# Nanobody mutations against a Hyphomonas DUF1330 domain-containing protein

Target, the DUF1330 domain-containing protein from Hyphomonas (possibly one domain of it): MAAYMIVMCKIKDRERFVAEYAIPTAKLAAKLGGEYVVRSPNLTCLEGDIDEATSVVISKWPSRVALDEMWNSQEYQQLKEKRRAFSEVQIVVTEDNSV

Starting nanobody (VHH): QVQLQESGGGLVQAGGSLRLSCAASGYTFSIDIMGWYRQAPGKEREFVAAIFRGGSTAYADSVKGRFTISRDNAKNTVYLQMNSLKPEDTAVYYCAAWLDRYNFEAYWGQGTQVTVSS

In silico complex, binder last:
Amino acid sequence: MAAYMIVMCKIKDRERFVAEYAIPTAKLAAKLGGEYVVRSPNLTCLEGDIDEATSVVISKWPSRVALDEMWNSQEYQQLKEKRRAFSEVQIVVTEDNSV
Amino acid sequence: QVQLQESGGGLVQAGGSLRLSCAASGYTFSIDIMGWYRQAPGKEREFVAAIFRGGSTAYADSVKGRFTISRDNAKNTVYLQMNSLKPEDTAVYYCAAWLDRYNFEAYWGQGTQVTVSS
Repeated sequence: MAAYMIVMCKIKDRERFVAEYAIPTAKLAAKLGGEYVVRSPNLTCLEGDIDEATSVVISKWPSRVALDEMWNSQEYQQLKEKRRAFSEVQIVVTEDNSV
Repeated sequence: QVQLQESGGGLVQAGGSLRLSCAASGYTFSIDIMGWYRQAPGKEREFVAAIFRGGSTAYADSVKGRFTISRDNAKNTVYLQMNSLKPEDTAVYYCAAWLDRYNFEAYWGQGTQVTVSS
């Protein structure tokens, strides 16, 4: 059953964020079976109170286990620590429960 | 397609200097970001330095003040001047080129070994 990681991100230092987090994280995701399905530098807010300059990334994973293995991996945890200096994020996961 | 070729690696004593080069060939006019990453034995690949199309640069904290990245757009070549080298800088250095920072389409070189002896 596919799992999705949904990232909403406000980037404070774009060059450092791209070079130290985004580029190596994309390589890690590809290695571990993740697929980016949405990458957007902003949102359009139709209802509610969200900053439209928020970047959105959605990745699809072959299973929740695969996503959890990436999230808990030492390689990802090191990348996560780096991004905290350059960004503010909200990250959630969900599964496709259409069964 | 983009092909990347690194050169300039080698053995150097601590405190010494090396200059790495990476020449890009093929479909190069769309390259947005060029940079250097490194991987030491038993460690994950880590960021070293990057230079963006507009000329801005980023450096890992561990190399700031010692390494300088530069770019020759006429030659589609990126350089990494590495000064005050430490044994901890020993790694395979990989060149990377990004066509669009939001698309994550990237090309990687095969790497060049840098070894810093004490």

The site centred on a largely helical stretch of the target, where charged Arg14, Glu15, Arg16 and Glu20 lay beside nonpolar Val18, Ala19 and Ile23. Target Arg39, on a strand, and Pro41, in a loop, extended it. The nanobody met this surface with all three CDR loops and part of its framework. Residues are numbered sequentially along each chain, not by an antibody scheme.

All structures and outcomes here are computed predictions, plausible but untested by experiment.

## 1. Phe52Ser

Phe52Ser, in CDR2, ranked worse than the starting design. The phenylalanine ring had rested against target Glu15, and a small, polar serine probably could not cover the same surface. The candidate could not be placed reliably on the target, so its own contacts were unknown.

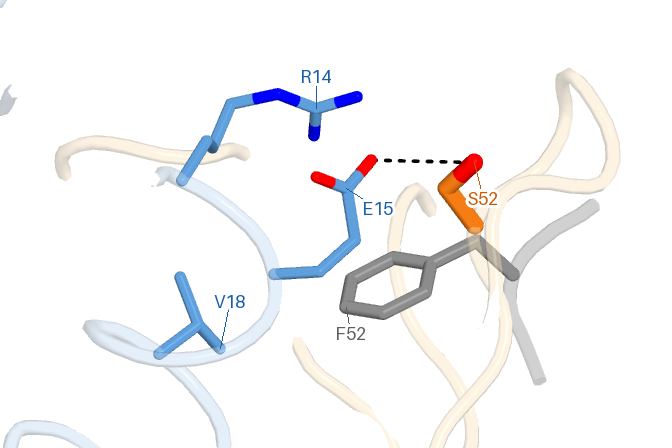
Phe52Ser, with the old side chain in gray, the new one in orange, and target Arg14, Glu15 and Val18 in blue. Throughout, dashed lines are the polar contacts of just the one model drawn; only those that persist from model to model count as bonds in the text.

## 2. Asn103Trp

The CDR3 mutation Asn103Trp was predicted to impair binding relative to the start. Asparagine had only grazed target Arg39, and the tryptophan candidate had no dependable pose. There may have been too little room for a bulky indole, or the loop may have needed asparagine to hold its shape.

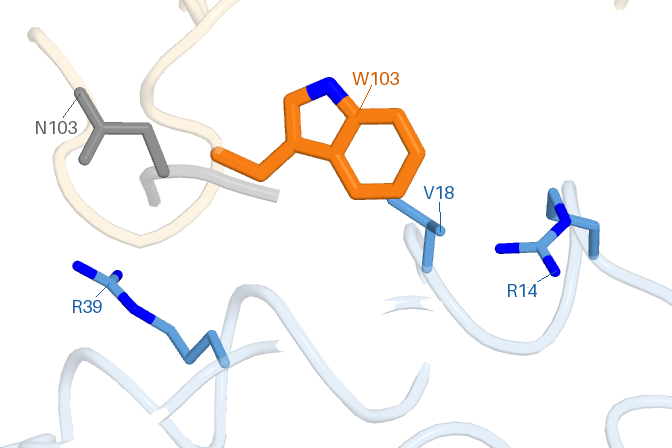
Asn103Trp laid onto the earlier design's pose, near target Arg14, Val18 and Arg39.

## 3. Ser56Gly and Phe104Val

Combining Ser56Gly in CDR2 with Phe104Val in CDR3 gave a far lower predicted affinity than the start. Binder Ser56 had hydrogen-bonded to target Glu15, while Phe104 had lain against target Arg39. The mutations removed a hydroxyl and an aromatic ring at once and left the binding geometry uncertain, so the loss could not be assigned to either.

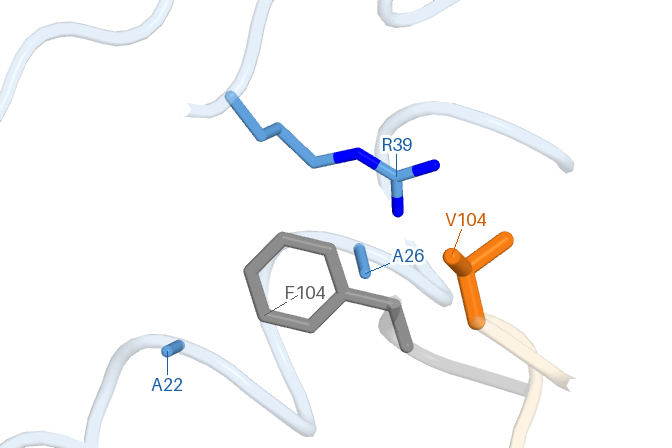
Phe104Val laid onto the earlier design's pose, with target Ala22, Ala26 and Arg39.

## 4. Ile33His

With Ile33His in CDR1, the candidate was expected to be a far weaker binder than the start. Isoleucine had made a hydrophobic contact with target Val18. No trustworthy complex emerged for histidine, but its flat, polar ring was plausibly a poor partner for the valine's methyl groups.

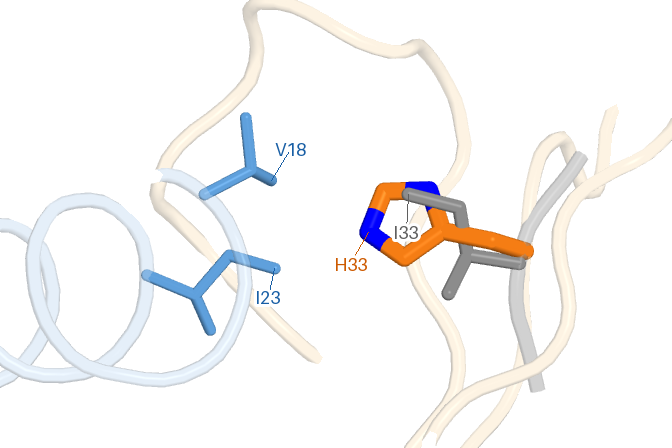
Ile33His beside target Val18 and Ile23.

## 5. Tyr59Trp

Tyr59Trp, in CDR2, probably ranked worse than the start. Tyrosine had made only glancing contact with target Arg16 and Glu20, and the new candidate's placement was uncertain. The contacts did not explain the result.

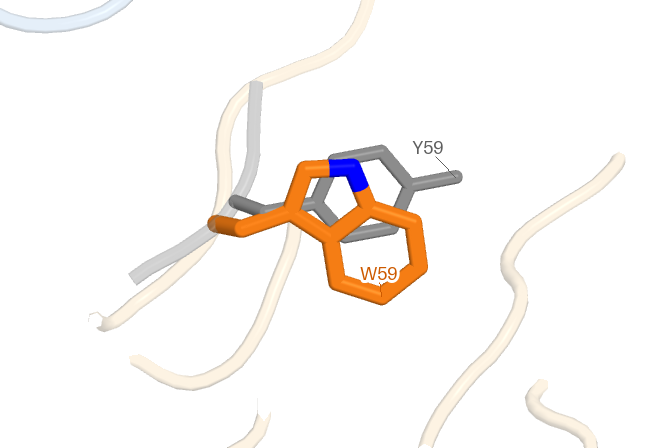
Tyr59Trp, with no target residue close enough to be drawn.

## 6. Phe52His and Trp98Val

Phe52His in CDR2 and Trp98Val in CDR3 together lowered predicted affinity, so the starting sequence remained the best design so far. Binder Phe52 had covered target Glu15, and Trp98 had leaned on target Ile23. Both replacements offered less nonpolar surface, a possible cause, but the pose was unreliable and their effects could not be separated.

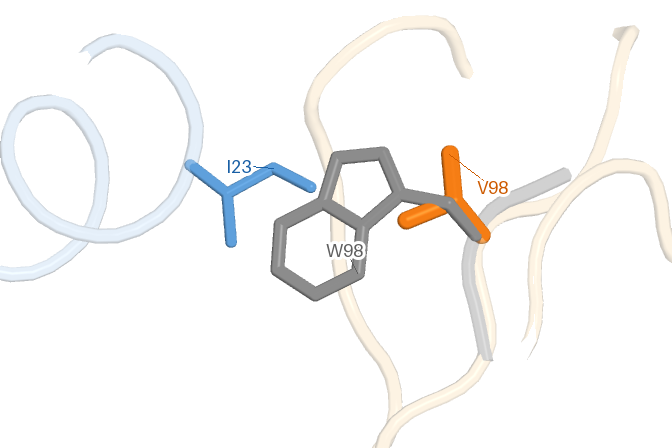
Trp98Val laid onto the earlier design's pose, next to target Ile23.

## 7. Trp98Met

Trp98Met, in CDR3, was predicted to improve binding and became part of the best design so far. Tryptophan had touched target Ile23; methionine kept that contact and also reached target Val18. Its flexible, nonpolar chain probably followed these two branched side chains more closely than a rigid ring could.

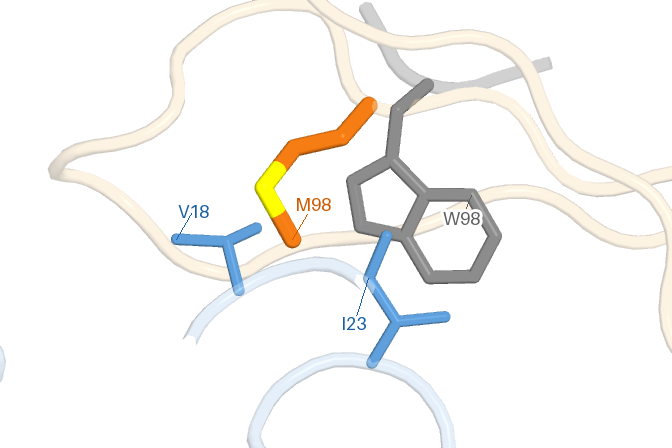
Trp98Met with target Val18 and Ile23.

## 8. Ala58Val

Adding Ala58Val, in CDR2, to the Met98 design raised predicted affinity, and the mutation was kept. Alanine had scarcely reached target Arg16, whereas valine sat against both target Glu15 and Arg16. Charged side chains have hydrocarbon stems, which may explain why a larger nonpolar residue suited this spot.

CDR3 gained contacts too. Binder Arg101 formed a salt bridge with target Glu15, binder Glu105 formed one with target Arg39, and binder Phe104 met target Phe17. Some of the benefit may therefore have come from a change in how the nanobody was seated.

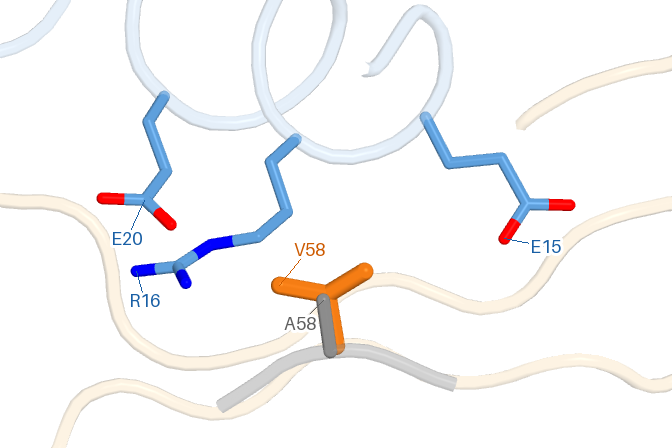
Ala58Val with target Glu15, Arg16 and Glu20.

## 9. Phe52Tyr

Phe52Tyr, in CDR2, ranked worse than the design carrying Val58 and Met98 and was dropped. Tyrosine preserved the ring's contact with target Glu15 and added a hydrogen bond to that residue's backbone. However, the backbone hydrogen bond between binder Arg101 and target Arg14 disappeared. Accommodating the hydroxyl may have cost more in CDR3 than it gained locally.

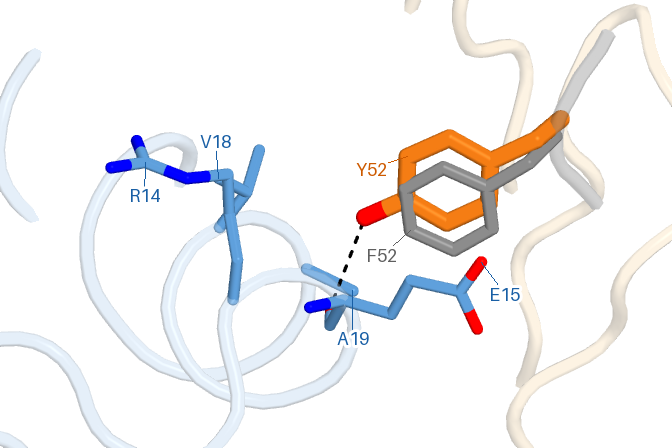
Phe52Tyr among target Arg14, Glu15, Val18 and Ala19.

## 10. Phe52Leu and Phe104Ile

The candidate with Phe52Leu in CDR2 and Phe104Ile in CDR3 was expected to be a far weaker binder than the best design so far. Leucine still touched target Glu15. Binder Phe104, however, had by now nestled against nonpolar target Phe17, Ala22 and Val57, and isoleucine lay against target Tyr36 and Arg39 instead.

Binder Arg101 also lost its backbone hydrogen bond to target Arg14 and its salt bridge with target Glu15, while binder Tyr102 parted from target Arg14. Vacating the hydrophobic patch was a plausible cause, although neither mutation was tried alone.

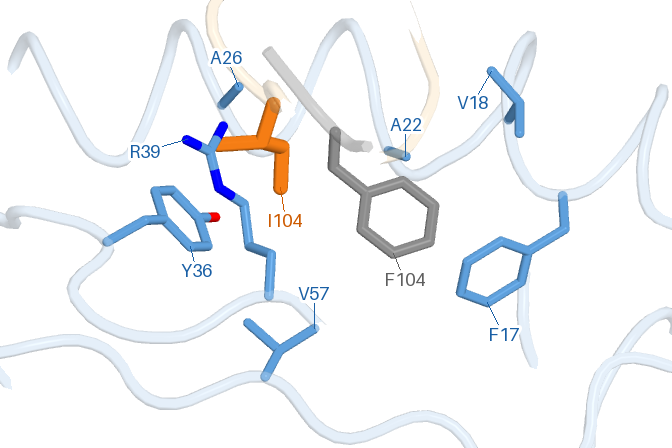
Phe104Ile with target residues including Phe17, Ala22, Tyr36, Arg39 and Val57.

## 11. Ala50Leu

Ala50Leu, in CDR2, was predicted to impair binding and was not retained. Alanine had just brushed target Ala19. Leucine made fuller contact with target Ala19 and Ile23, but the salt bridge from binder Arg101 to target Glu15 was lost. The extra bulk may have shifted the interface, even though its chemistry matched its neighbours.

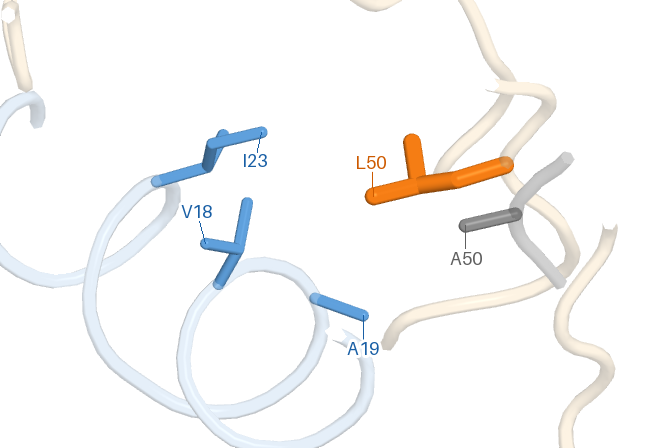
Ala50Leu facing target Val18, Ala19 and Ile23.

## 12. Phe52Tyr and Val58Tyr

Two CDR2 mutations, Phe52Tyr and Val58Tyr, left predicted affinity about unchanged, and neither was carried forward. Binder Tyr52 again touched target Glu15 and hydrogen-bonded to its backbone. Binder Tyr58 kept valine's contacts with target Glu15 and Arg16 and added its own hydrogen bond to the glutamate.

Elsewhere, binder Arg101 gained packing against target Glu15 but lost its backbone hydrogen bond to target Arg14. Binder Asn103 gained a backbone hydrogen bond to target Arg39, and binder Ile33 left target Val18. Since Phe52Tyr alone had ranked worse, Tyr58 appeared to offset its cost.

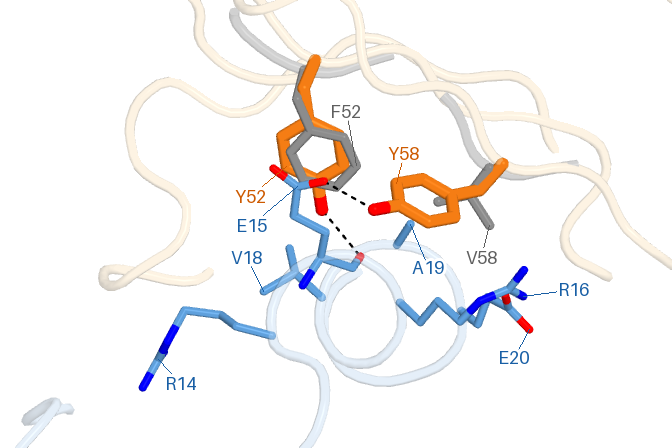
Val58Tyr and Phe52Tyr with target Arg14, Glu15, Arg16, Val18, Ala19 and Glu20.

## 13. Arg53Lys and Val58Leu

The CDR2 pair Arg53Lys and Val58Leu ranked better, and both joined Met98 in the best design so far. Neither arginine nor lysine at binder position 53 made a lasting contact with the target. Leucine, like valine, rested on target Glu15 and Arg16. Its longer reach may have fitted their stems better, but the unchanged partners did not explain the gain, and either mutation could have contributed.

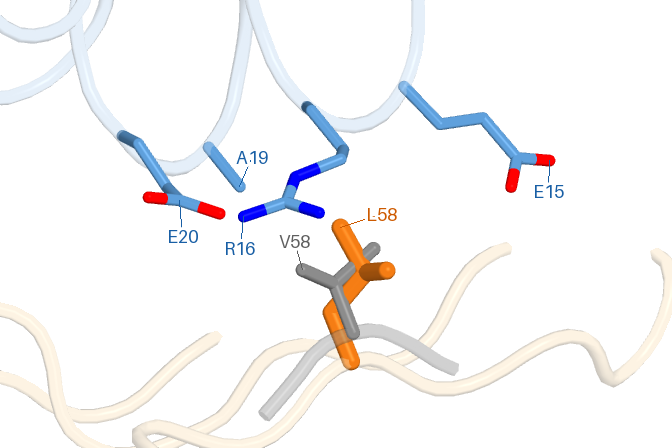
Val58Leu with target Glu15, Arg16, Ala19 and Glu20.

## 14. Met98Arg

Met98Arg, in CDR3, gave a far lower predicted affinity than the best design so far. Methionine had bridged target Val18 and Ile23, and with arginine no reliable pose was found. A charged group is costly to bury against purely nonpolar side chains, which probably accounted for the drop.

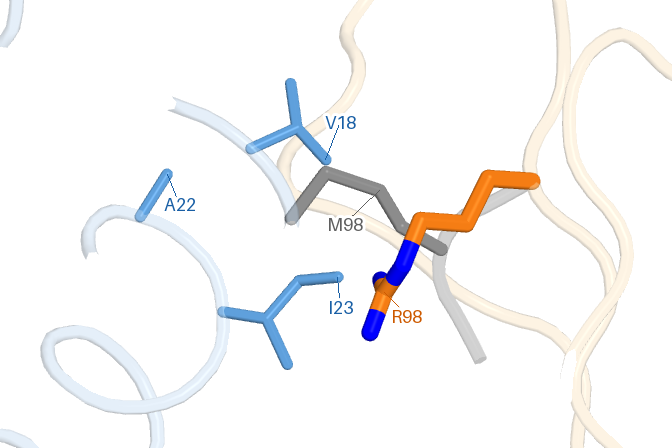
Met98Arg near target Val18, Ala22 and Ile23.

## 15. Arg101Pro

With Arg101Pro in CDR3, the nanobody was expected to be a weaker binder, so arginine stayed. It had packed against target Arg14, made a backbone hydrogen bond to it, and formed a salt bridge with target Glu15. Proline, which has neither a charge nor a backbone NH, touched target Val18 instead.

The binder also lost the contacts of Phe104 with target Phe17 and Trp108 with target Pro24, along with the salt bridge from Glu105 to target Arg39. Binder Lys64 approached the like charge of target Arg16. A new backbone hydrogen bond from binder Asn103 to target Arg39 apparently did not compensate.

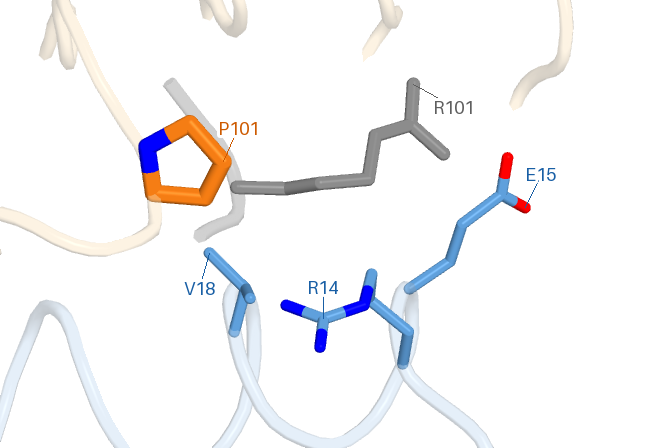
Arg101Pro with target Arg14, Glu15 and Val18.

## 16. Ile33Asn

Ile33Asn, in CDR1, ranked worse than the best design so far and was discarded. Isoleucine had rested on target Val18, whereas asparagine found no steady partner. Binder Met98 also left that valine, and target Glu15 lost both its contact with binder Leu58 and its salt bridge with binder Arg101.

In the binder's framework, Glu44 gained contacts with target Leu28 and Lys31, including a salt bridge to the lysine. Even so, as with histidine, a polar residue at binder position 33 seemed poorly matched to target Val18.

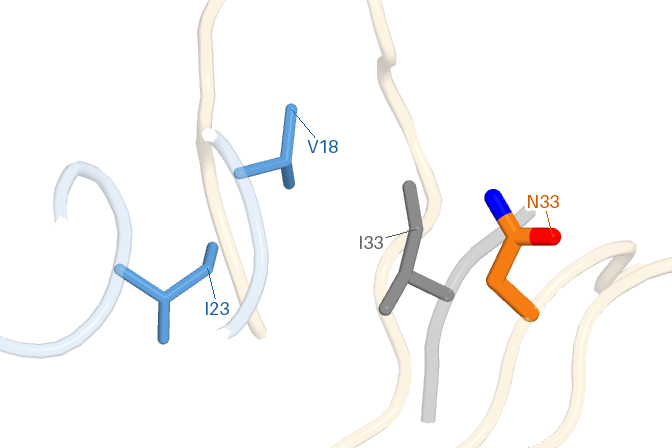
Ile33Asn beside target Val18 and Ile23.

## The final design and what the target favors

The overall best was candidate 13, carrying Arg53Lys, Ala58Leu and Trp98Met relative to the start. It ranked far better than the starting design, and its interface was predicted with confidence.

Final sequence: QVQLQESGGGLVQAGGSLRLSCAASGYTFSIDIMGWYRQAPGKEREFVAAIFKGGSTLYADSVKGRFTISRDNAKNTVYLQMNSLKPEDTAVYYCAAMLDRYNFEAYWGQGTQVTVSS

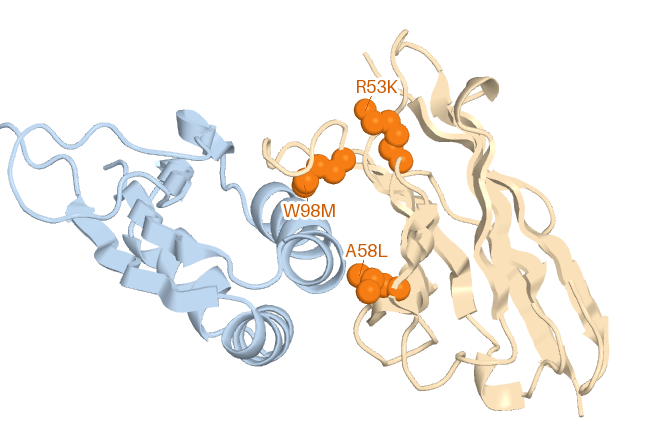
The whole final complex, with the target in pale blue, the binder in pale orange, and the side chains that differ from the start as orange spheres.

The predictions favored nonpolar cover for the target's helical face: binder Ile33 on target Val18, and flexible Met98 across target Val18 and Ile23. Binder Phe104 occupied the patch formed by target Ile11, Phe17, Ala22 and Val57. Both candidates that replaced it ranked far worse, though each carried a second mutation. The binder's framework aromatics Tyr37, Phe47 and Trp108, which were never varied, covered target Ala19, Glu20, Ile23, Pro24 and Lys27.

Around target Arg14, Glu15 and Arg16, the predictions favored phenylalanine at binder position 52, a side chain larger than alanine at 58, and arginine at 101 for its salt bridge and backbone hydrogen bond. Binder Ser56 added a hydrogen bond to target Glu15, while binder Asn103 and Glu105 gave target Arg39 polar and acidic partners.

The predictions disfavored polar residues at binder position 33, arginine at 98, proline at 101, and added bulk such as leucine at 50 or tryptophan at 103. A new local contact was not enough, since several candidates gained one, lost an interaction of binder Arg101, and ranked worse.